Engineer: What surface does this antibody Fv cover on its target, the UPF0235 protein KDB86_05025 from Actinomycetota?

Target: MRFTIRVKPRSKRPFVGGSWGQDTLIVSVAAPAVDGKANAAVVAALSEALNVTLRQVHIVAGHRVRIKLIEVLDPPADLAARISELLVAAR

Starting design: VH: DVQLVESGGGLVQPGGSRKLSCAASGFTFSSYFMHWVRQAPEKGLEWVAYITIILGVKYYADTVKGRFTISRDNPKNTLFLQMTSLRSEDTAMYYCARNKISKDVFTLAMGVWGAGTTVTVSS VL: DIQLTQSPASLAVSLGQRVTISCRASESNTEFEYSNLQWYQQKPGQPPKLLIYAASNLESGVPARFSGSGSGTDFSLNIHPVEEDDIAMYFCQQGTFSSITFGGGTKLEIK

A model of the two together, with the target as the first chain:
């Protein structure tokens, strides 16, 4: 299952919620946005927010930029519903 | 082999309707954004619509908004374009296209194209 | 919507020369914070073929004599050296999440 995210770097605390446009999930992380340093933090934040393992979460596109395509392997049946809830979640 | 095959084109009168299909094979169809692009005879390319993956959000060019509906049937590996209230300016070759996946950047580039199907709107 | 203006509309060059095709956007695409601008080649009777994505990234299998450059509102496709196989139409394309537009195209011919 694949979806787009937009990374907000250099945030005080990790947070997954809100949307950029209609279909892009906002992922806030403390790490800087460059050279893969944010990528590990993004995977960790998504693993926790989606209640999936780190091994299930992959960045498929956009490794070097804030807009990324994410894949969750072996997705739980409620994953799409969970992502839809997060897209409308306010801080 | 990755392949996209459009069908459903033909002659239609102004004000008429037509549903185009695009059969996909050789890849996981449900994992890709999909586009329709058209090209009038001896003219340039015009993007028509695309559809996303998770929510199936649909985006349209202003020229077709309210008249065309993009949809997908993931179990059948098929993309659709339902066209209504057709006008002579809708006469074109209609292409199905798959959004590119690139590791470094996300784009709305179209990396795989079908051969197209022609819709002719004529009285 | 961001309109794209290509220039020239057509040109004819000799084999081995350099070609520069311009694509000018009516405004910067700030939604992606990078250039979401593509270049396509279309030969007669064929669908378009992706050459360049994100302004300067060469698509796999495309010859290195093709290159893209530019940012903001001004972009270029360069072909050097021009070969007979390059006779085609060339289109630029940009995308935001809600709107995708193509340039009007440039016809390349060999003298």
């Amino acid at each position: 299952m694949r979806f787009t995210i937009r990374v907000k770097p250099r945030s005080k605390r990790p947070f997954v919620g809100g949307s950029w446009g209609q279909d892009t999930l906002i992922v806030s992380v403390a790490a800087p946005a460059v050279d893969g340093k944010a990528n590990a933090a993004v995977v960790a934040a998504l693993s926790e927010a989606l209640n999936v393992t780190l091994r299930q979460v992959h960045i498929v596109a956009g490794h070097r930029v804030r807009i990324k395509l994410i894949e969750v392997l072996d997705p739980p049946a409620d994953l799409a519903a969970r992502i839809s809830e997060l897209l409308v979640a306010a801080r | 082999d990755v392949q996209l095959v459009e069908s459903g084109g033909g002659l239609v009168q102004p004000g008429g309707s037509r549903k185009l299909s695009c059969a996909a094979s050789g890849f996981t169809f449900s994992s890709y954004f999909m586009h329709w692009v058209r090209q009038a005879p001896e003219k340039g390319l015009e993007w028509v619509a695309y559809i996303t993956i998770i929510l199936g959000v649909k985006y349209y060019a202003d020229t077709v908004k309210g008249r065309f509906t993009i949809s997908r049937d993931n179990p059948k590996n098929t993309l659709f374009l339902q066209m209504t209230s057709l006008r002579s300016e809708d006469t074109a070759m209609y292409y199905c296209a798959r959004n590119k996946i690139s590791k470094d950047v996300f784009t709305l580039a179209m990396g795989v194209w079908g051969a197209g199907t022609t819709v002719t709107v004529s009285s | 919507d961001i309109q794209l203006t290509q220039s020239p509309a057509s040109l004819a060059v000799s084999l081995g020369q350099r070609v520069t095709i311009s694509c000018r956007a009516s405004e910067s695409n700030t939604e992606f914070e990078y250039s979401n601008l593509q270049w396509y080649q279309q030969k007669p009777g064929q669908p378009p073929k992706l050459l360049i994505y994100a302004a300067s990234n060469l698509e796999s299998g495309v010859p290195a004599r093709f290159s893209g450059s530019g940012s903001g509102t001004d972009f270029s496709l360069n072909i050097h050296p021009v070969e007979e196989d390059d006779i085609a139409m060339y289109f630029c394309q940009q995308g935001t999440f809600s709107s995708i537009t193509f340039g009007g195209g440039t016809k390349l011919e060999i003298k």

Analyst: It covers several strands, neighboring loops and part of a helix. Structures and binding changes here are all computed, with no measurement to confirm them. Numbering runs sequentially along each chain; binder residues carry VH or VL, and the rest are the target's.

Engineer: VH S31 in CDR-H1 rests against R2. What does S31D do?

Analyst: The mutant is predicted to bind better and becomes the best design so far. Aspartate keeps the contact and adds a salt bridge to R2, which probably outweighs repulsion from nearby E71.

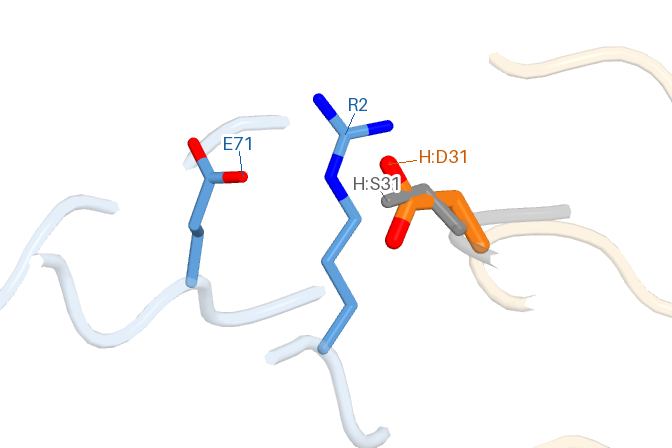
VH S31D beside R2 and E71, with the old side chain gray, the new one orange and target residues blue. Here and below, any dashes link polar atoms that lie close in one sampled model; only those that persist from model to model count as bonds in the text.

Engineer: VH F33, in the same loop, touches T4. How about F33Q?

Analyst: Computed binding drops sharply, so phenylalanine stays. The mutant has no reliable placement, but a flexible, polar glutamine may cover this strand less well than a flat ring.

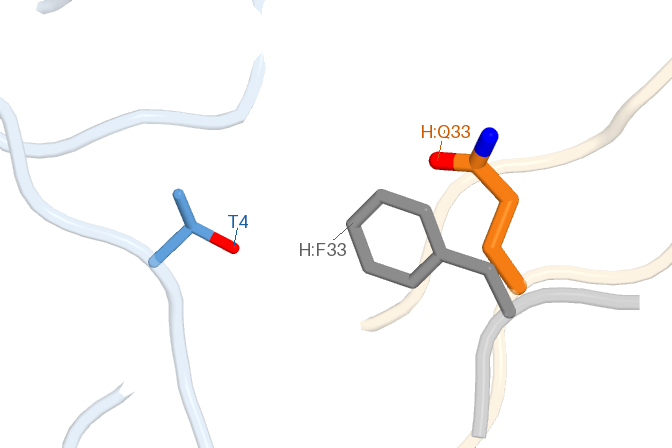
VH F33Q near T4.

Engineer: VH I54 in CDR-H2 contacts M1, F3 and I83. In CDR-H3, VH K103 makes backbone hydrogen bonds with G62 and H63, and VH D104 with R64. What if I54G, K103D and D104F come together?

Analyst: They are predicted to destabilize the complex severely and are dropped. The binding geometry is uncertain. Glycine gives up hydrophobic packing and the other edits alter charge, but their effects can't be separated.

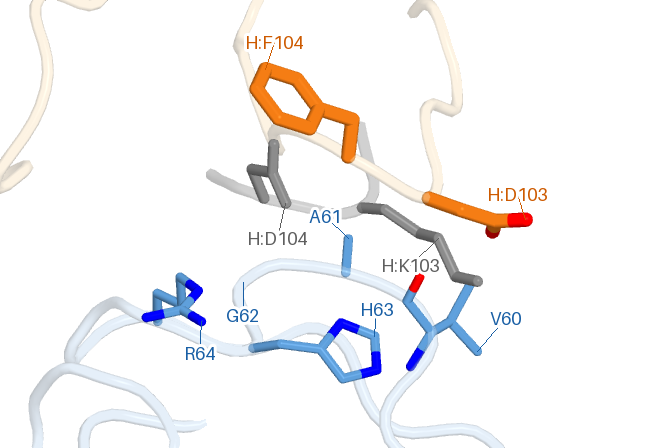
VH K103D and D104F along the target stretch from V60 to R64.

Engineer: And VH F33L with VL F32L and VL Y34R in CDR-L1? The old rings lie against T4, I67 and V65, respectively.

Analyst: This mutant is predicted to bind far worse and is set aside. Its position on the target is unresolved. Losing aromatic surface could matter, as could bringing arginine toward an already basic loop.

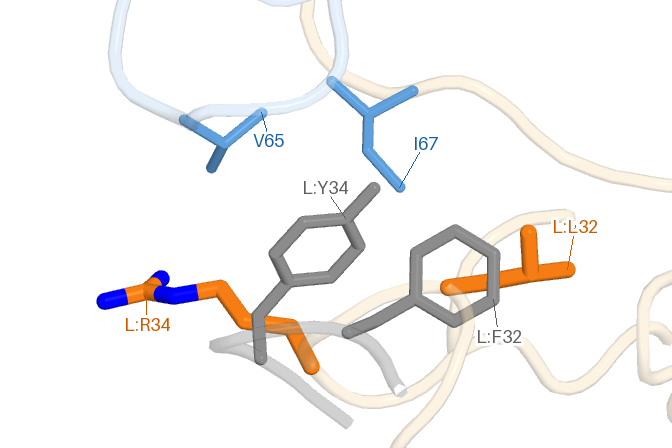
VL Y34R and F32L near V65 and I67.

Engineer: Back at VH I54, against M1, F3 and I83, what does I54F do?

Analyst: Computed binding goes up greatly, making this the best design so far. The ring trades M1 for A80 and L87 while keeping F3 and I83, so it seems to fill the hydrophobic patch between strand and helix more fully. The VH L55 backbone also gains a hydrogen bond to D23, while VH F106 loses contact with T4.

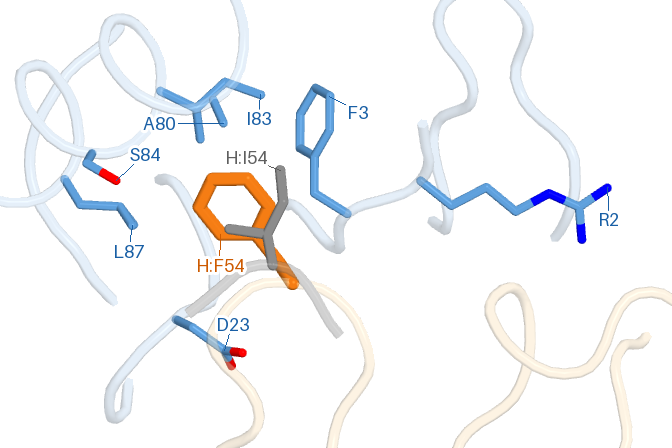
VH I54F among F3, A80, I83 and L87.

Engineer: VL Y34 leans on V65. What happens with Y34F?

Analyst: Computed binding is essentially unchanged, and the edit isn't kept. The ring still meets V65, and VH F106 regains T4. The hydroxyl apparently contributes little.

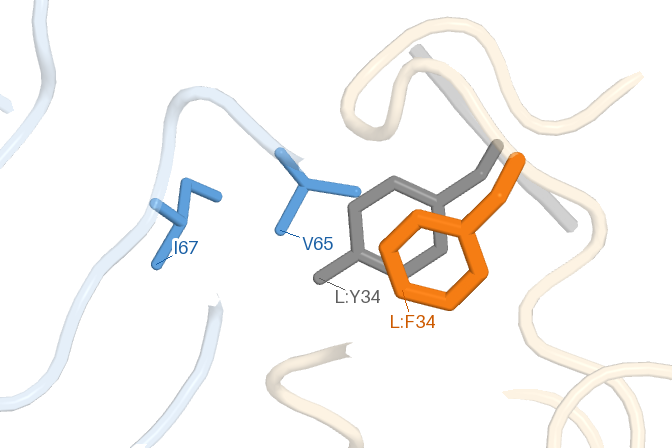
VL Y34F beside V65 and I67.

Engineer: VH S102 in CDR-H3 forms a backbone hydrogen bond with G62. And S102N?

Analyst: It is computed to be about neutral, so serine remains. Asparagine makes the same bond, as one might expect when only main-chain atoms are involved.

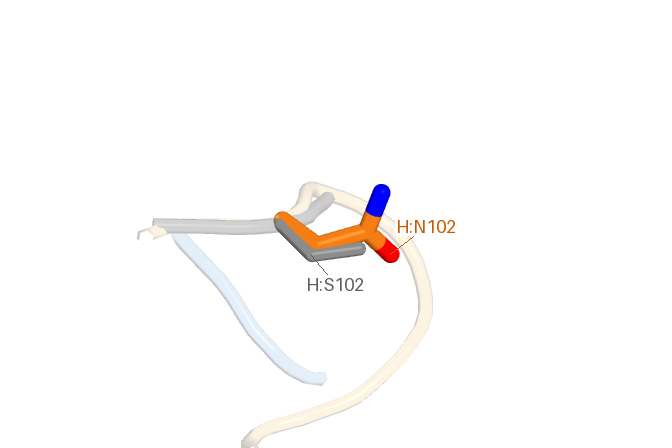
VH S102N, with no target residue close enough to be drawn.

Engineer: VH V57 in CDR-H2 touches Q22 and D23. VH D104 now forms a salt bridge with R64, as VL E33 does with R66. What about VH V57Y, VH D104S and VL E33G together?

Analyst: The set is computed to be highly unfavorable and is discarded. No dependable pose emerges. Removing the acids that pair with those arginines is a plausible cause, though the tyrosine may contribute.

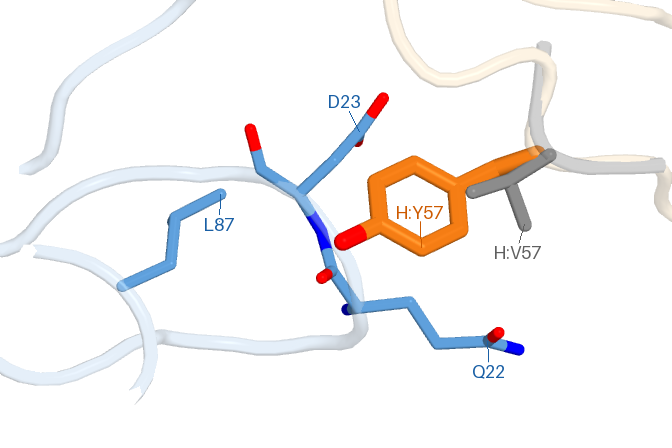
VH V57Y overlaid on the earlier design's pose, near Q22, D23 and L87.

Engineer: Besides its salt bridge, VH D104 makes backbone bonds with H63 and R64. How does D104E fare?

Analyst: It is predicted to bind about equally well and isn't adopted. Glutamate preserves all those interactions, suggesting there is room for either acid.

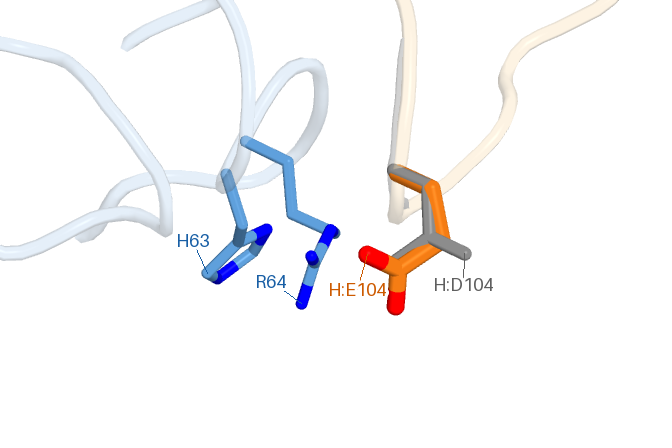
VH D104E beside H63 and R64.

Engineer: What about VH V57Y alone, where valine meets Q22 and D23?

Analyst: Computed binding goes down, so valine stays. Tyrosine touches the same residues, but the VH L55 backbone loses its hydrogen bond to D23. The bulkier ring may shift the loop.

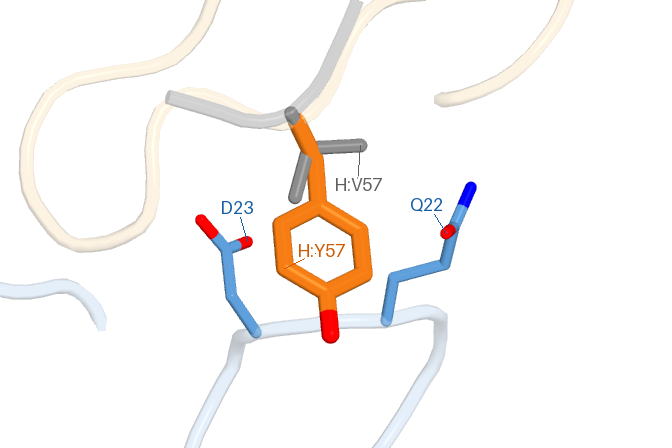
VH V57Y against Q22 and D23.

Engineer: VH L55 makes that bond and sits against D23 and L87. What does L55Y do?

Analyst: It is predicted to destabilize the complex and is left behind. Tyrosine retains those interactions and adds packing and a hydrogen bond with S84, so the contacts don't explain the loss.

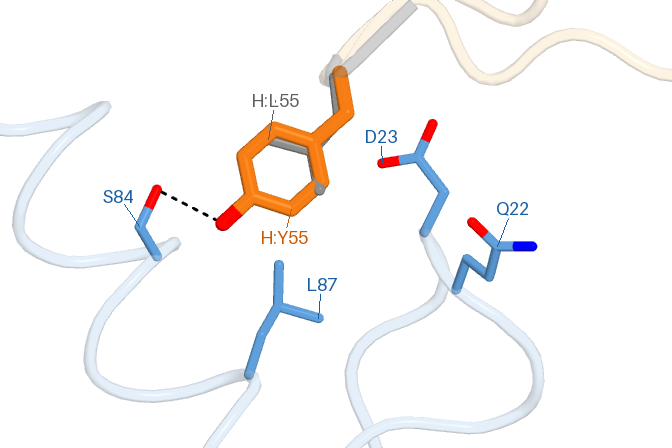
VH L55Y near D23, S84 and L87.

Engineer: VH I53, also in CDR-H2, lies against R2. And I53W?

Analyst: The mutant is predicted to bind much worse, so isoleucine is retained. It can't be placed with confidence; tryptophan may simply be too large beside this strand.

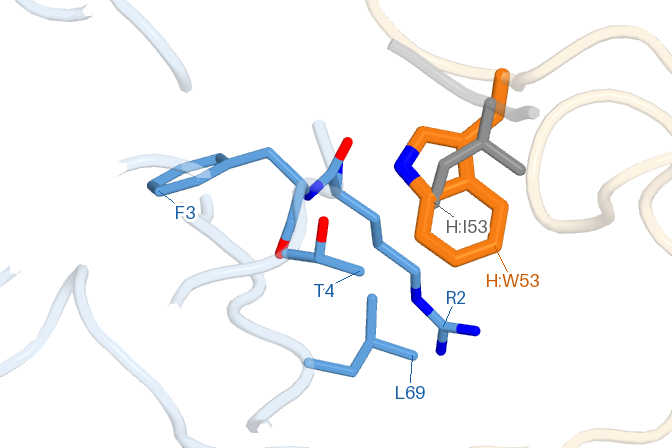
VH I53W near R2, F3, T4 and L69.

Engineer: VH G56 grazes D23, VL E33 pairs with R66 and hydrogen-bonds to its backbone, and VL Y34 rests on V65. What about VH G56A, VL E33D and VL Y34V together?

Analyst: They are predicted to stabilize the complex, giving a new best design so far. VL D33 keeps the R66 interactions and adds contact with V65, which VL V34 only brushes. VH A56 still just grazes D23. VH F106 recovers T4, and VL F97 loses I67. The shorter side chains may seat CDR-L1 better, but no edit can be credited individually.

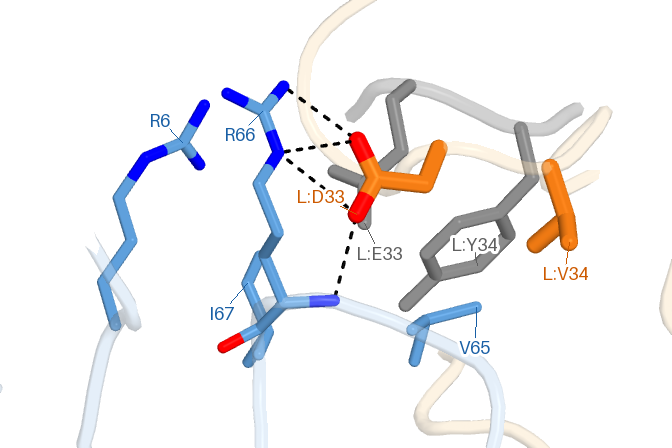
VL E33D and Y34V near R6, V65, R66 and I67.

Engineer: VH F54 contacts F3, A80, I83 and L87. How does F54L compare?

Analyst: It is computed to be unfavorable, so the ring stays. Leucine holds F3 and I83 but misses A80 and L87, and the VH L55 bond to D23 disappears. Like isoleucine, it seems too small to span the patch.

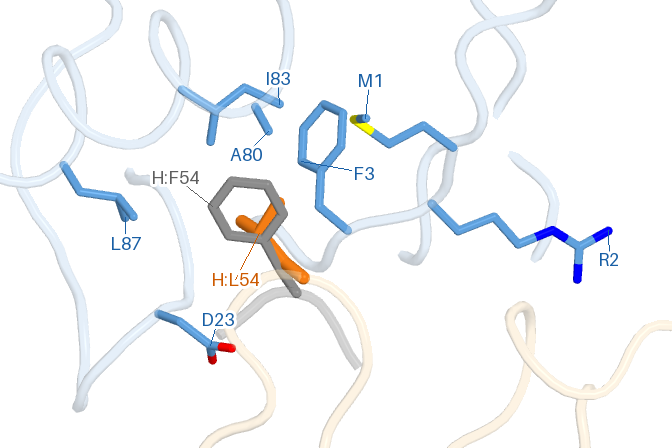
VH F54L near F3, A80, I83 and L87.

Engineer: Suppose VH F54G, Y59S and D104Q are combined. The old residues, in turn, fill that patch, skim Q22 and pair with R64.

Analyst: Computed binding falls steeply, and none is carried forward. The pose is uncertain, but losing both the hydrophobic anchor and a salt bridge could account for the drop.

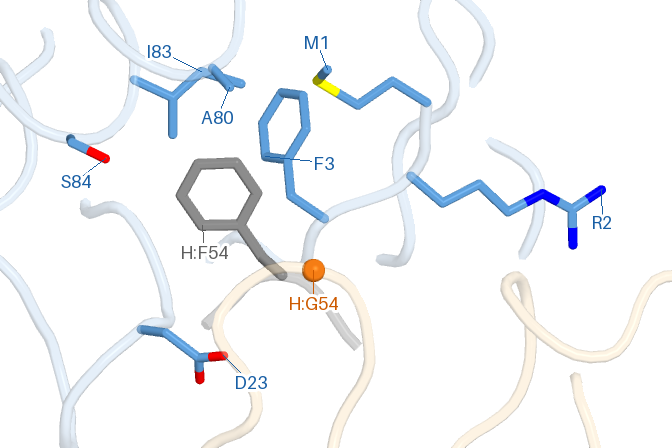
VH F54G overlaid on the earlier design's pose, near F3, A80 and I83.

Engineer: VH Y59 skims Q22, VH K103 bonds with G62 and H63 and lies against H63, and VL D33 pairs with R66. What about VH Y59R, VH K103N and VL D33G?

Analyst: This mutant is predicted to bind far worse, so the best design so far stands. No trustworthy arrangement is found. As in the earlier mutant with glycine at VL 33, the acid facing R66 is gone, but that loss is never isolated.

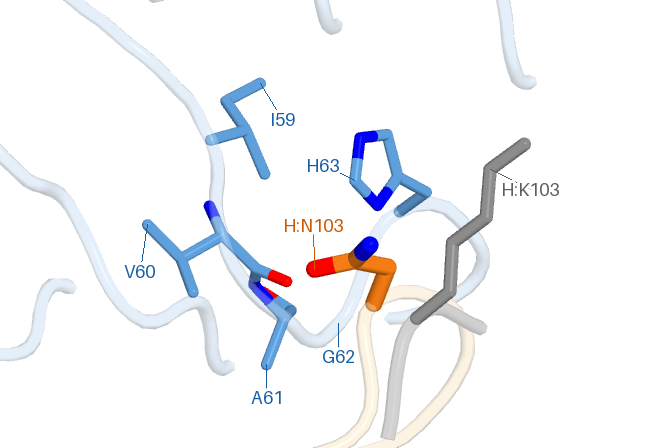
VH K103N overlaid on the earlier design's pose, along the target stretch from I59 to H63.

Engineer: Which design comes out best overall?

Analyst: The one carrying VH S31D, I54F and G56A with VL E33D and Y34V. It is predicted to bind far better than the start, with a confidently modelled interface.

Final design: VH: DVQLVESGGGLVQPGGSRKLSCAASGFTFSDYFMHWVRQAPEKGLEWVAYITIFLAVKYYADTVKGRFTISRDNPKNTLFLQMTSLRSEDTAMYYCARNKISKDVFTLAMGVWGAGTTVTVSS VL: DIQLTQSPASLAVSLGQRVTISCRASESNTEFDVSNLQWYQQKPGQPPKLLIYAASNLESGVPARFSGSGSGTDFSLNIHPVEEDDIAMYFCQQGTFSSITFGGGTKLEIK

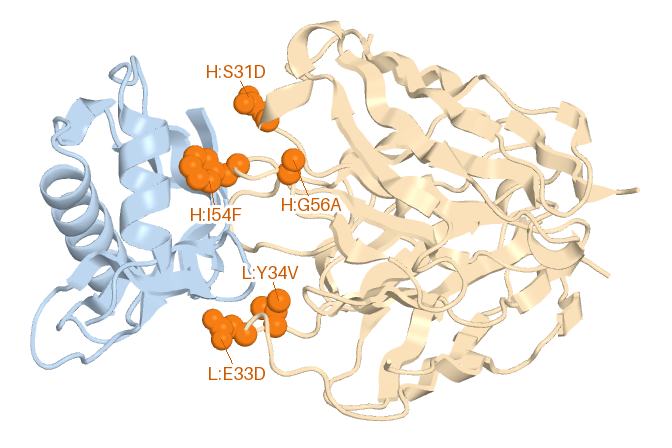
The final complex, with the target pale blue, the binder pale orange and side chains that differ from the start as orange spheres.

Engineer: So what does this target want from a binder?

Analyst: The predictions favor phenylalanine at VH 54, reaching from F3 to the helix, and at VH 33, over T4. They favor acids facing the arginines: VH D31 at R2, either acid at VH 104 for R64, and VL D33 at R66, though the last two are only ever removed alongside other edits. The modelled interface also uses CDR-H3 backbone bonds along G62 to R64, hydrogen bonds from VH T52 and L55 to D23, and hydrophobic contacts with W20, I67 and L69. VL 34 need not be aromatic.

They argue against shrinking VH 54, putting glutamine at VH 33, or swapping the aliphatic side chains at VH 53, 55 and 57 for large aromatics, even when the swap adds contacts.